# Swapping side chains in a minibinder for a Halobacterial output domain-containing protein

The starting design is a 70-residue minibinder that sets its third and fourth helices against a site made mostly of loops. Its target is a Halobacterial output domain-containing protein, or possibly one domain of it. Every structure and effect here comes from computer modelling of the interface, not from measurement.

Starting design: SLEIIIDLLEALKEESPEHYEEFKDLFENHRDVFLSIVEQFKDYIEKVKDPVDLYEFLIHQYPKIEEYNN

Target: MATLQAATTSTGAIVSDPQAVRELCESYCFGTLDWEVTDDGELTIWGFDDFEVYEARENGLPDYAGGIVTHEFLRELADHLEADEELDIQTAGFTKCRFPVLAKRYVVRDGEVLHTDLSSPEPIDE

The two are predicted to dock like this:
């Protein structure tokens, strides 16, 4: 049996109010993942874990008791992207034998959040 | 990696005996999983100062990882 290893990366997206988005990200917690909003207002998220968002405790650690709030964070973020900007967040996970067992994607654009993952297979339609 | 878990158990025994008993049982039943988590997230774990916070991280992480010997 193999241990799950995961990674999350995002594209960069220009946000409309960089300081407001920094405060938003600070009010949440991405666990072991890192984030950055540059002086030019470009947000990125990355690290070697699944993409799970929690509310931040006063010490900056995740509030696990509050549960996963990924969708709430992304909905708030969607209101802060510049026009025509898109944040594309992808997560992949493998066993130690390198079999892919986790894949999911969030796309934030046009004030909305789109999501797909491995648990929602679609038929190849003709 | 074992040393980090032993240090955590000693700290929990002093600071939070109920968490000590819970984690001791979990670690005894899932040794390879917890050792793998400590190795994988060593840099993050070194930043978590409070023993109860480290315990909560480990309890959160272990369900994501299948048992090593299955």

Binder F41, Y44 and F57 gather around target T32, while binder V48 and I65 touch target L61 and T3, respectively. Along helix 4, binder D53, E56, H60, Q61 and K64 form hydrogen bonds and salt bridges with target D49, E52, Y54, R57 and N59. All swaps are in the binder.

## 1. What does F41->H do?

Prediction: The design ranks far lower and is dropped. In helix 3, F41 lies against target T32 and D49. With histidine there, the binder cannot be placed reliably, suggesting that this version of the interface depends on the larger, nonpolar ring.

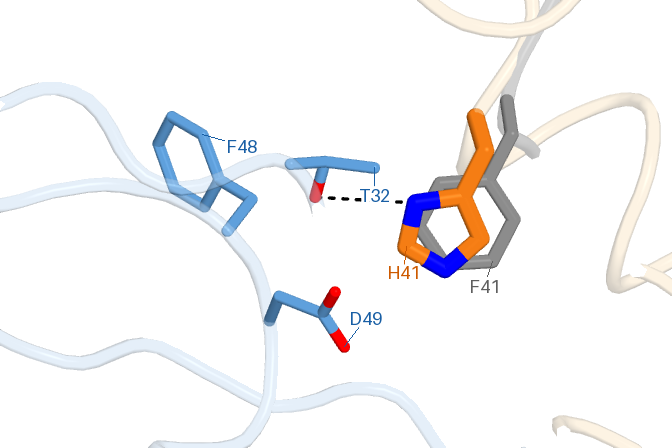
F41->H beside target T32, F48 and D49, with the old side chain gray, the new one orange and target residues blue. Only one of the repeated predictions is pictured each time, with dashes for its possible hydrogen bonds; the text counts only contacts that most of the models share.

## 2. How does F41->W + K64->Q + E67->D fare?

Prediction: It is a much poorer predicted binder, with no dependable pose, so the starting design stays. Tryptophan may crowd target T32 and D49, and neutral glutamine cannot keep the salt bridges from K64 to target D49 and E52. Binder E67 has no steady contact to lose.

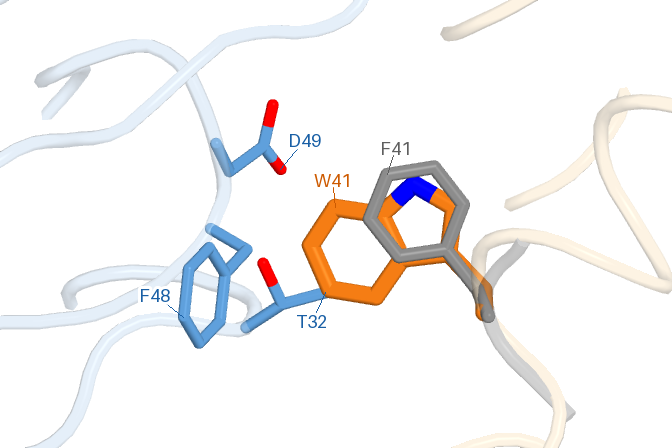
F41->W laid onto the earlier pose, near target T32, F48 and D49.

## 3. What follows from S36->E + H60->F + E66->M?

Prediction: The design ranks far lower and is set aside, its placement uncertain. Beforehand, S36 only grazes target T3 and K96, and E66 makes no lasting contact. H60, however, hydrogen-bonds to target E52 and Y54. Phenylalanine cannot make those bonds, which is a plausible cause, though the swap is not tested alone.

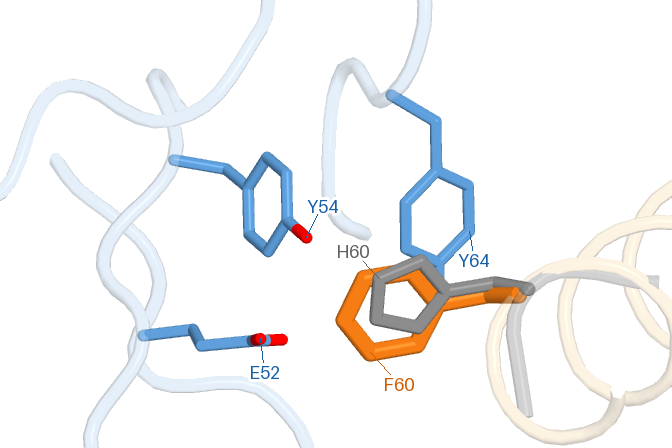
H60->F laid onto the earlier pose, near target E52, Y54 and Y64.

## 4. What is the effect of P63->K?

Prediction: The design ranks higher and becomes the best design so far. Neither residue steadily touches the target, so contacts do not explain the gain. Proline tends to disrupt helices, and replacing it may steady helix 4 between binder H60 and K64.

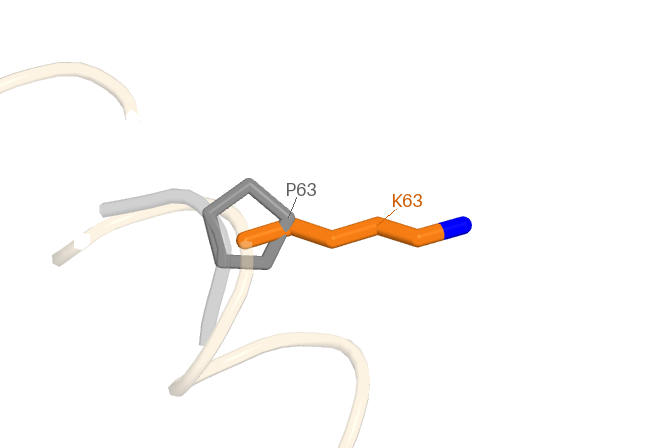
P63->K, with no target residue close enough to be drawn.

## 5. What happens with F41->Y?

Prediction: The modelled interaction gets much weaker, and F41 stays. Tyrosine still rests against target T32 and D49 and adds a hydrogen bond to D49. But that aspartate loses its hydrogen bond with binder Q61 and its salt bridge with binder K64. The new hydroxyl may displace more useful partners, and contacts gained with target M1, L4 and Y54 do not compensate.

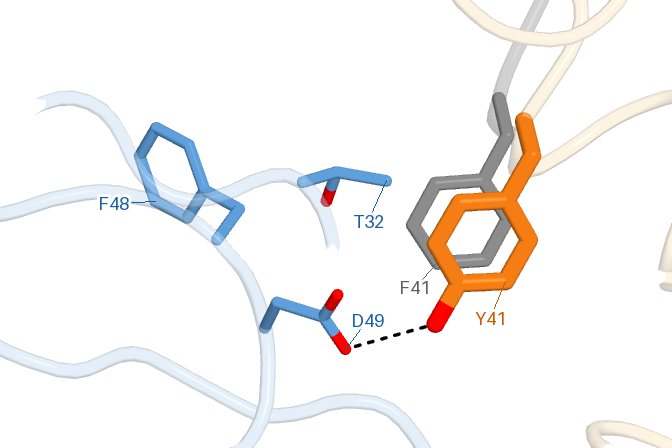
F41->Y beside target T32, F48 and D49.

## 6. Where does H60->V + K64->I + N69->L rank?

Prediction: It falls far below the best design so far and is discarded, with no trustworthy pose. H60 and K64 supply polar bonds to target D49, E52 and Y54, which valine and isoleucine cannot form. That probably matters more than changing N69, a loop residue that only brushes target T95.

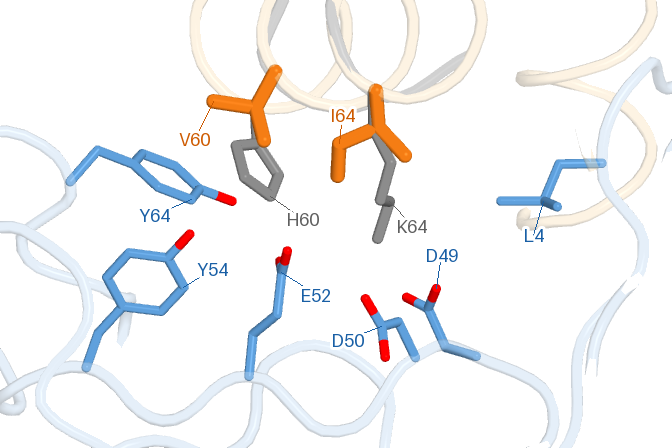
H60->V + K64->I laid onto the earlier pose, near target D49, E52, Y54 and Y64.

## 7. What comes of E56->R + F57->L + K64->R?

Prediction: These swaps are predicted to be strongly deleterious and are not kept. Beforehand, E56 touches target Y64, F57 meets target T32, and K64 pairs with target D49 and E52. Reversing a charge near target R57, removing a ring and enlarging a cation could each contribute, but the new pose is too uncertain to tell.

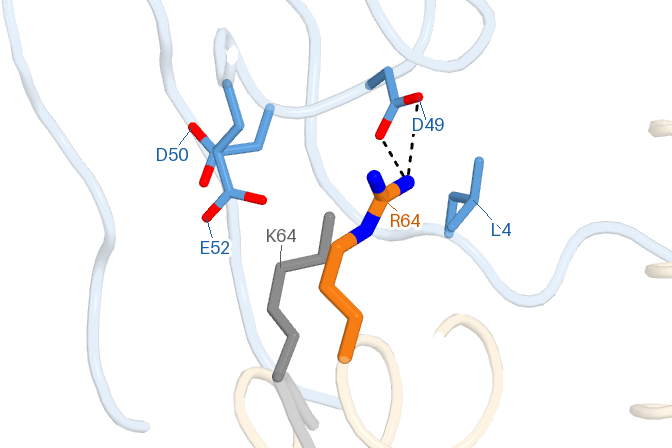
K64->R with target L4, D49, D50 and E52.

## 8. How does F41->M + I65->T + Y68->F compare?

Prediction: It ranks far lower and is dropped. Methionine keeps the contact with target T32 but not D49, which also loses its hydrogen bond to binder Q61. T65 still meets target T3, and F68 adds target L102 to the ring's contacts with L4 and V101. The losses around D49 seem the likeliest cause.

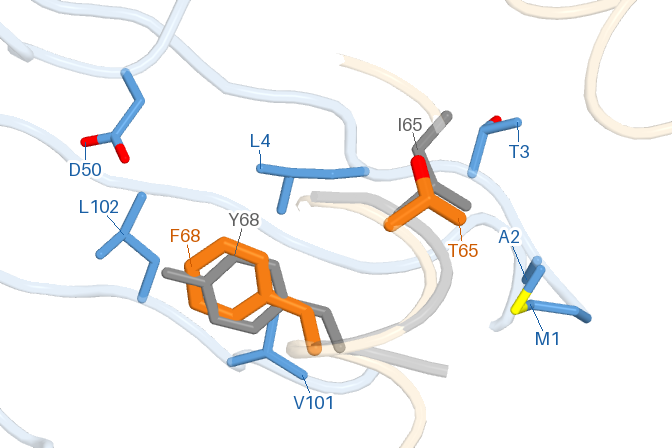
Y68->F + I65->T with target residues including T3, L4, V101 and L102.

## 9. What does S36->T + F41->D + I65->L do?

Prediction: The result is a much poorer predicted binder with no reliable placement, and it is not kept. Aspartate would put a negative charge where F41 meets target T32 and D49, possibly repelling the latter. The other swaps, both near target T3, are chemically milder but cannot be ruled out.

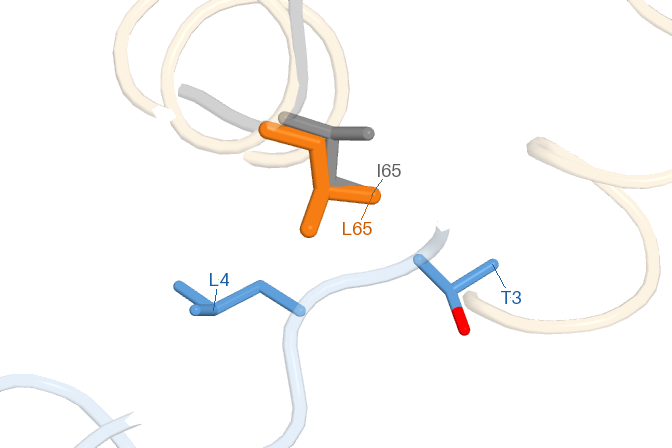
I65->L beside target T3 and L4.

## 10. What happens with S36->D + F41->H + I65->T?

Prediction: The modelled interaction gets stronger, making this the best design so far. Where S36 hardly reaches target T3, D36 hydrogen-bonds to it and forms a salt bridge with target K96. T65 keeps the T3 contact, reaches target M1 and hydrogen-bonds to the backbone of target L4. H41 lies against target T32 and D49, as phenylalanine does.

F41->H alone ranks far lower in design 1, so the new polar bonds may be compensating for it. I65->T also appears in design 8, without the backbone bond, so its effect seems to depend on context.

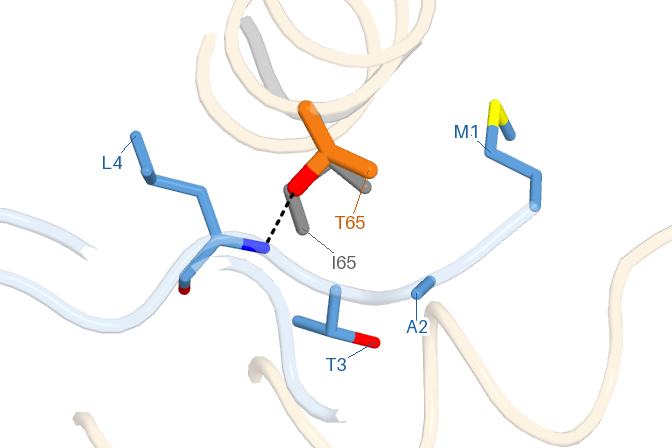
I65->T beside target M1, A2, T3 and L4.

## 11. What is the effect of Q40->M + K63->D + E66->M?

Prediction: The set is predicted to be about neutral and is not carried forward. In helix 3, M40 settles against target T3 and Q5, which glutamine only skims. Position 63 still has no steady contact, and position 66 still touches target M1. Binder Y62 loses its contact with M1, perhaps offsetting any gain.

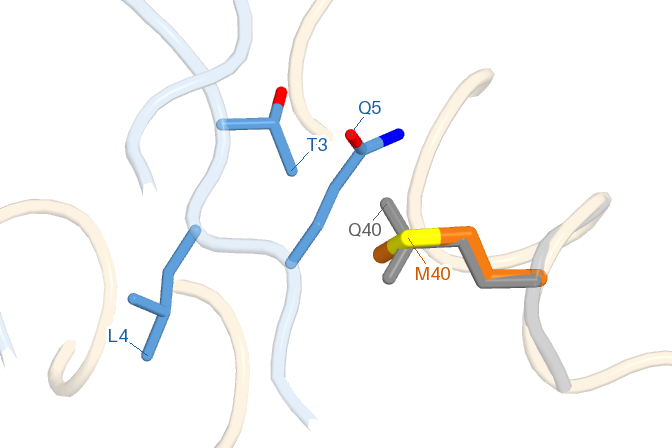
Q40->M beside target T3, L4 and Q5.

## 12. How does E66->L + Y68->F + N69->D fare?

Prediction: It ranks lower, so design 10 stays. L66 still touches target M1, and F68 still meets target L4, V101 and L102. D69 loses asparagine's hydrogen bond to the backbone of target A2, possibly because aspartate's side chain cannot donate one. Other contacts shift too: target T3 bonds to binder Q40 instead of D36, K64 gains a salt bridge to target D50, and H41 leaves target T32.

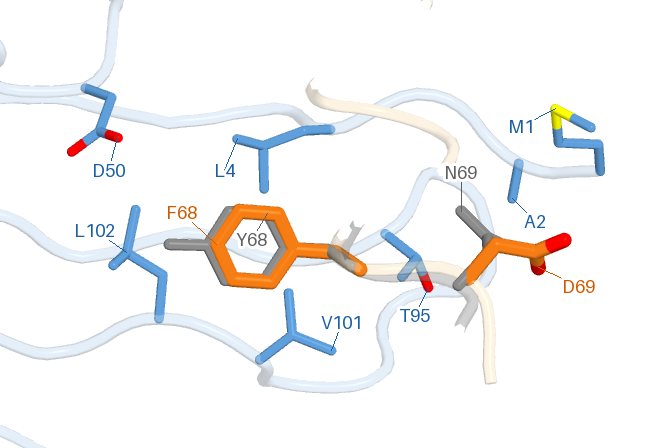
Y68->F + N69->D with target residues including M1, A2, L4, V101 and L102.

## 13. What comes of Q40->M + H41->F + I59->V?

Prediction: This is a better predicted binder and becomes the best design so far. M40 again fits against target T3 and Q5, and F41 takes over histidine's contacts with target T32 and D49. Position 59 has no steady contact either way. Designs 1 and 11 point toward the restored phenylalanine as the source of the gain, though no swap is isolated here.

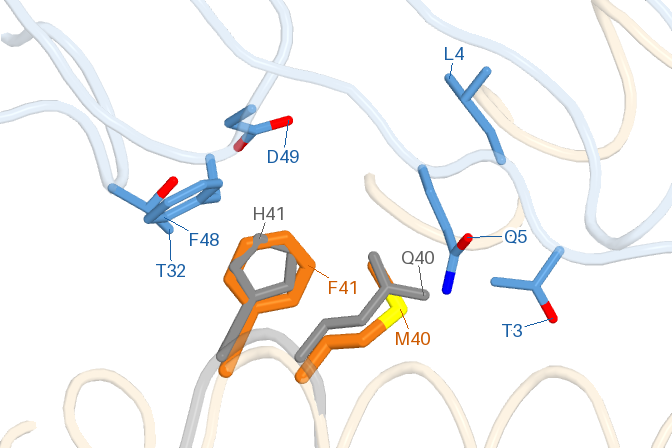
H41->F + Q40->M with target residues including T3, Q5, T32 and D49.

## 14. Where does D36->S + V48->F + T65->I rank?

Prediction: It ranks far lower and is dropped. Serine gives up the bonds to target T3 and K96, while isoleucine loses target M1 and the backbone bond to L4. Binder position 48 touches target L61 with either side chain. This supports a role for D36 and T65, although the bulkier loop residue may also carry a cost.

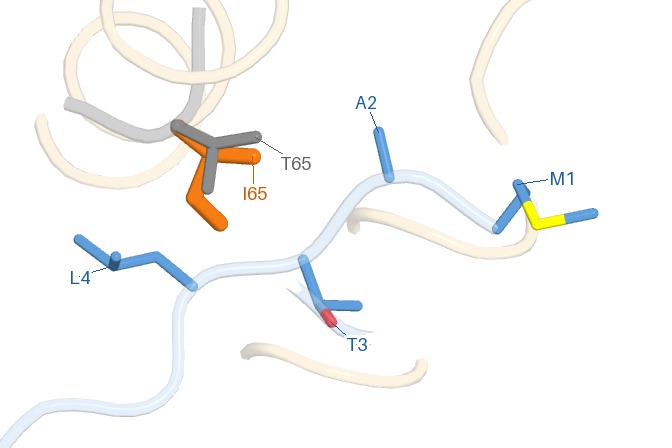
T65->I beside target M1, A2, T3 and L4.

## 15. What follows from D53->H + Y62->A + K64->R?

Prediction: The modelled interaction gets much weaker, and the swaps are not kept. H53 rests against target L61, P62 and Y64 but lacks aspartate's salt bridge to R57 and hydrogen bond to N59. Alanine loses the contact Y62 makes with target M1. R64 keeps the bridges to target D49 and E52 and adds a hydrogen bond to target Y54, yet the losses appear to outweigh this.

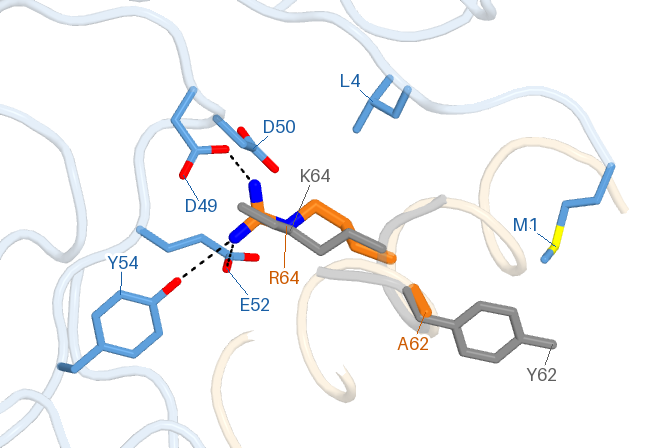
K64->R + Y62->A with target residues including M1, D49, E52 and Y54.

## 16. What does D32->N + H60->V + T65->Y do?

Prediction: The set is predicted to be strongly deleterious and is discarded, with no convincing pose. Valine cannot reproduce the bonds from H60 to target E52 and Y54, and tyrosine may be too large for threonine's place beside target M1, T3 and L4. Binder D32 only brushes target T3, so its swap probably matters less.

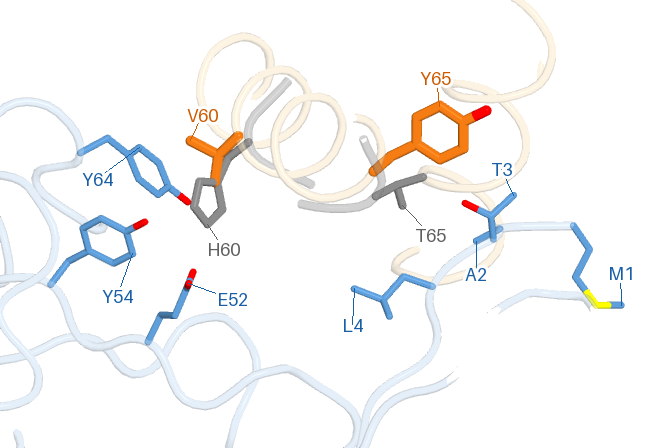
T65->Y + H60->V laid onto the earlier pose, near target M1, T3, L4, E52 and Y54.

## Which design ranks highest overall?

Design 13 does, and it is a far better predicted binder than the start, with a confidently modelled interface. It carries S36->D + Q40->M + I59->V + P63->K + I65->T.

Final design: SLEIIIDLLEALKEESPEHYEEFKDLFENHRDVFLDIVEMFKDYIEKVKDPVDLYEFLVHQYKKTEEYNN

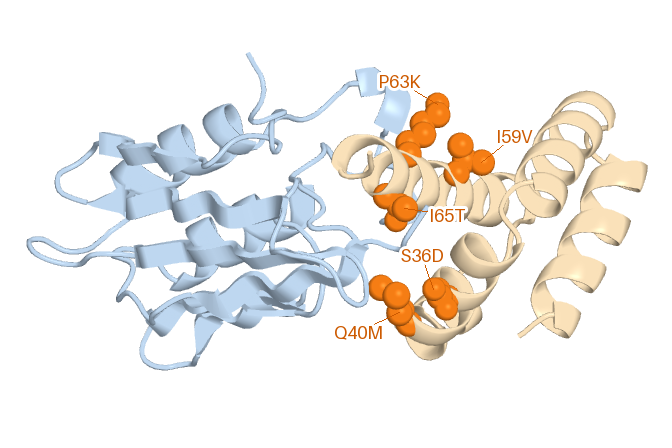
The final complex, with the target pale blue, the binder pale orange and side chains that differ from the start as orange spheres.

## What does this target want from a binder?

The predictions favor aromatic binder residues F41, Y44 and F57 around target T32. They also favor matched polar groups along helix 4: D53 for target R57 and N59, H60 for target E52 and Y54, Q61 for target D49, and K64 for target D49 and E52.

Near the target's N-terminus, they favor short polar side chains, with D36 linking target T3 and K96, and T65 bonding to the backbone of target L4. Binder M40, Y62 and Y68 add packing nearby, and N69 bonds to the backbone of target A2. Away from the interface, lysine is preferred to proline at binder position 63.

The predictions disfavor tyrosine at binder position 41 and tolerate histidine there only alongside D36 and T65. Every design that replaces D53, H60 or K64 ranks far lower, though always with other swaps present. An added contact seems a poor trade when it costs these established polar bonds.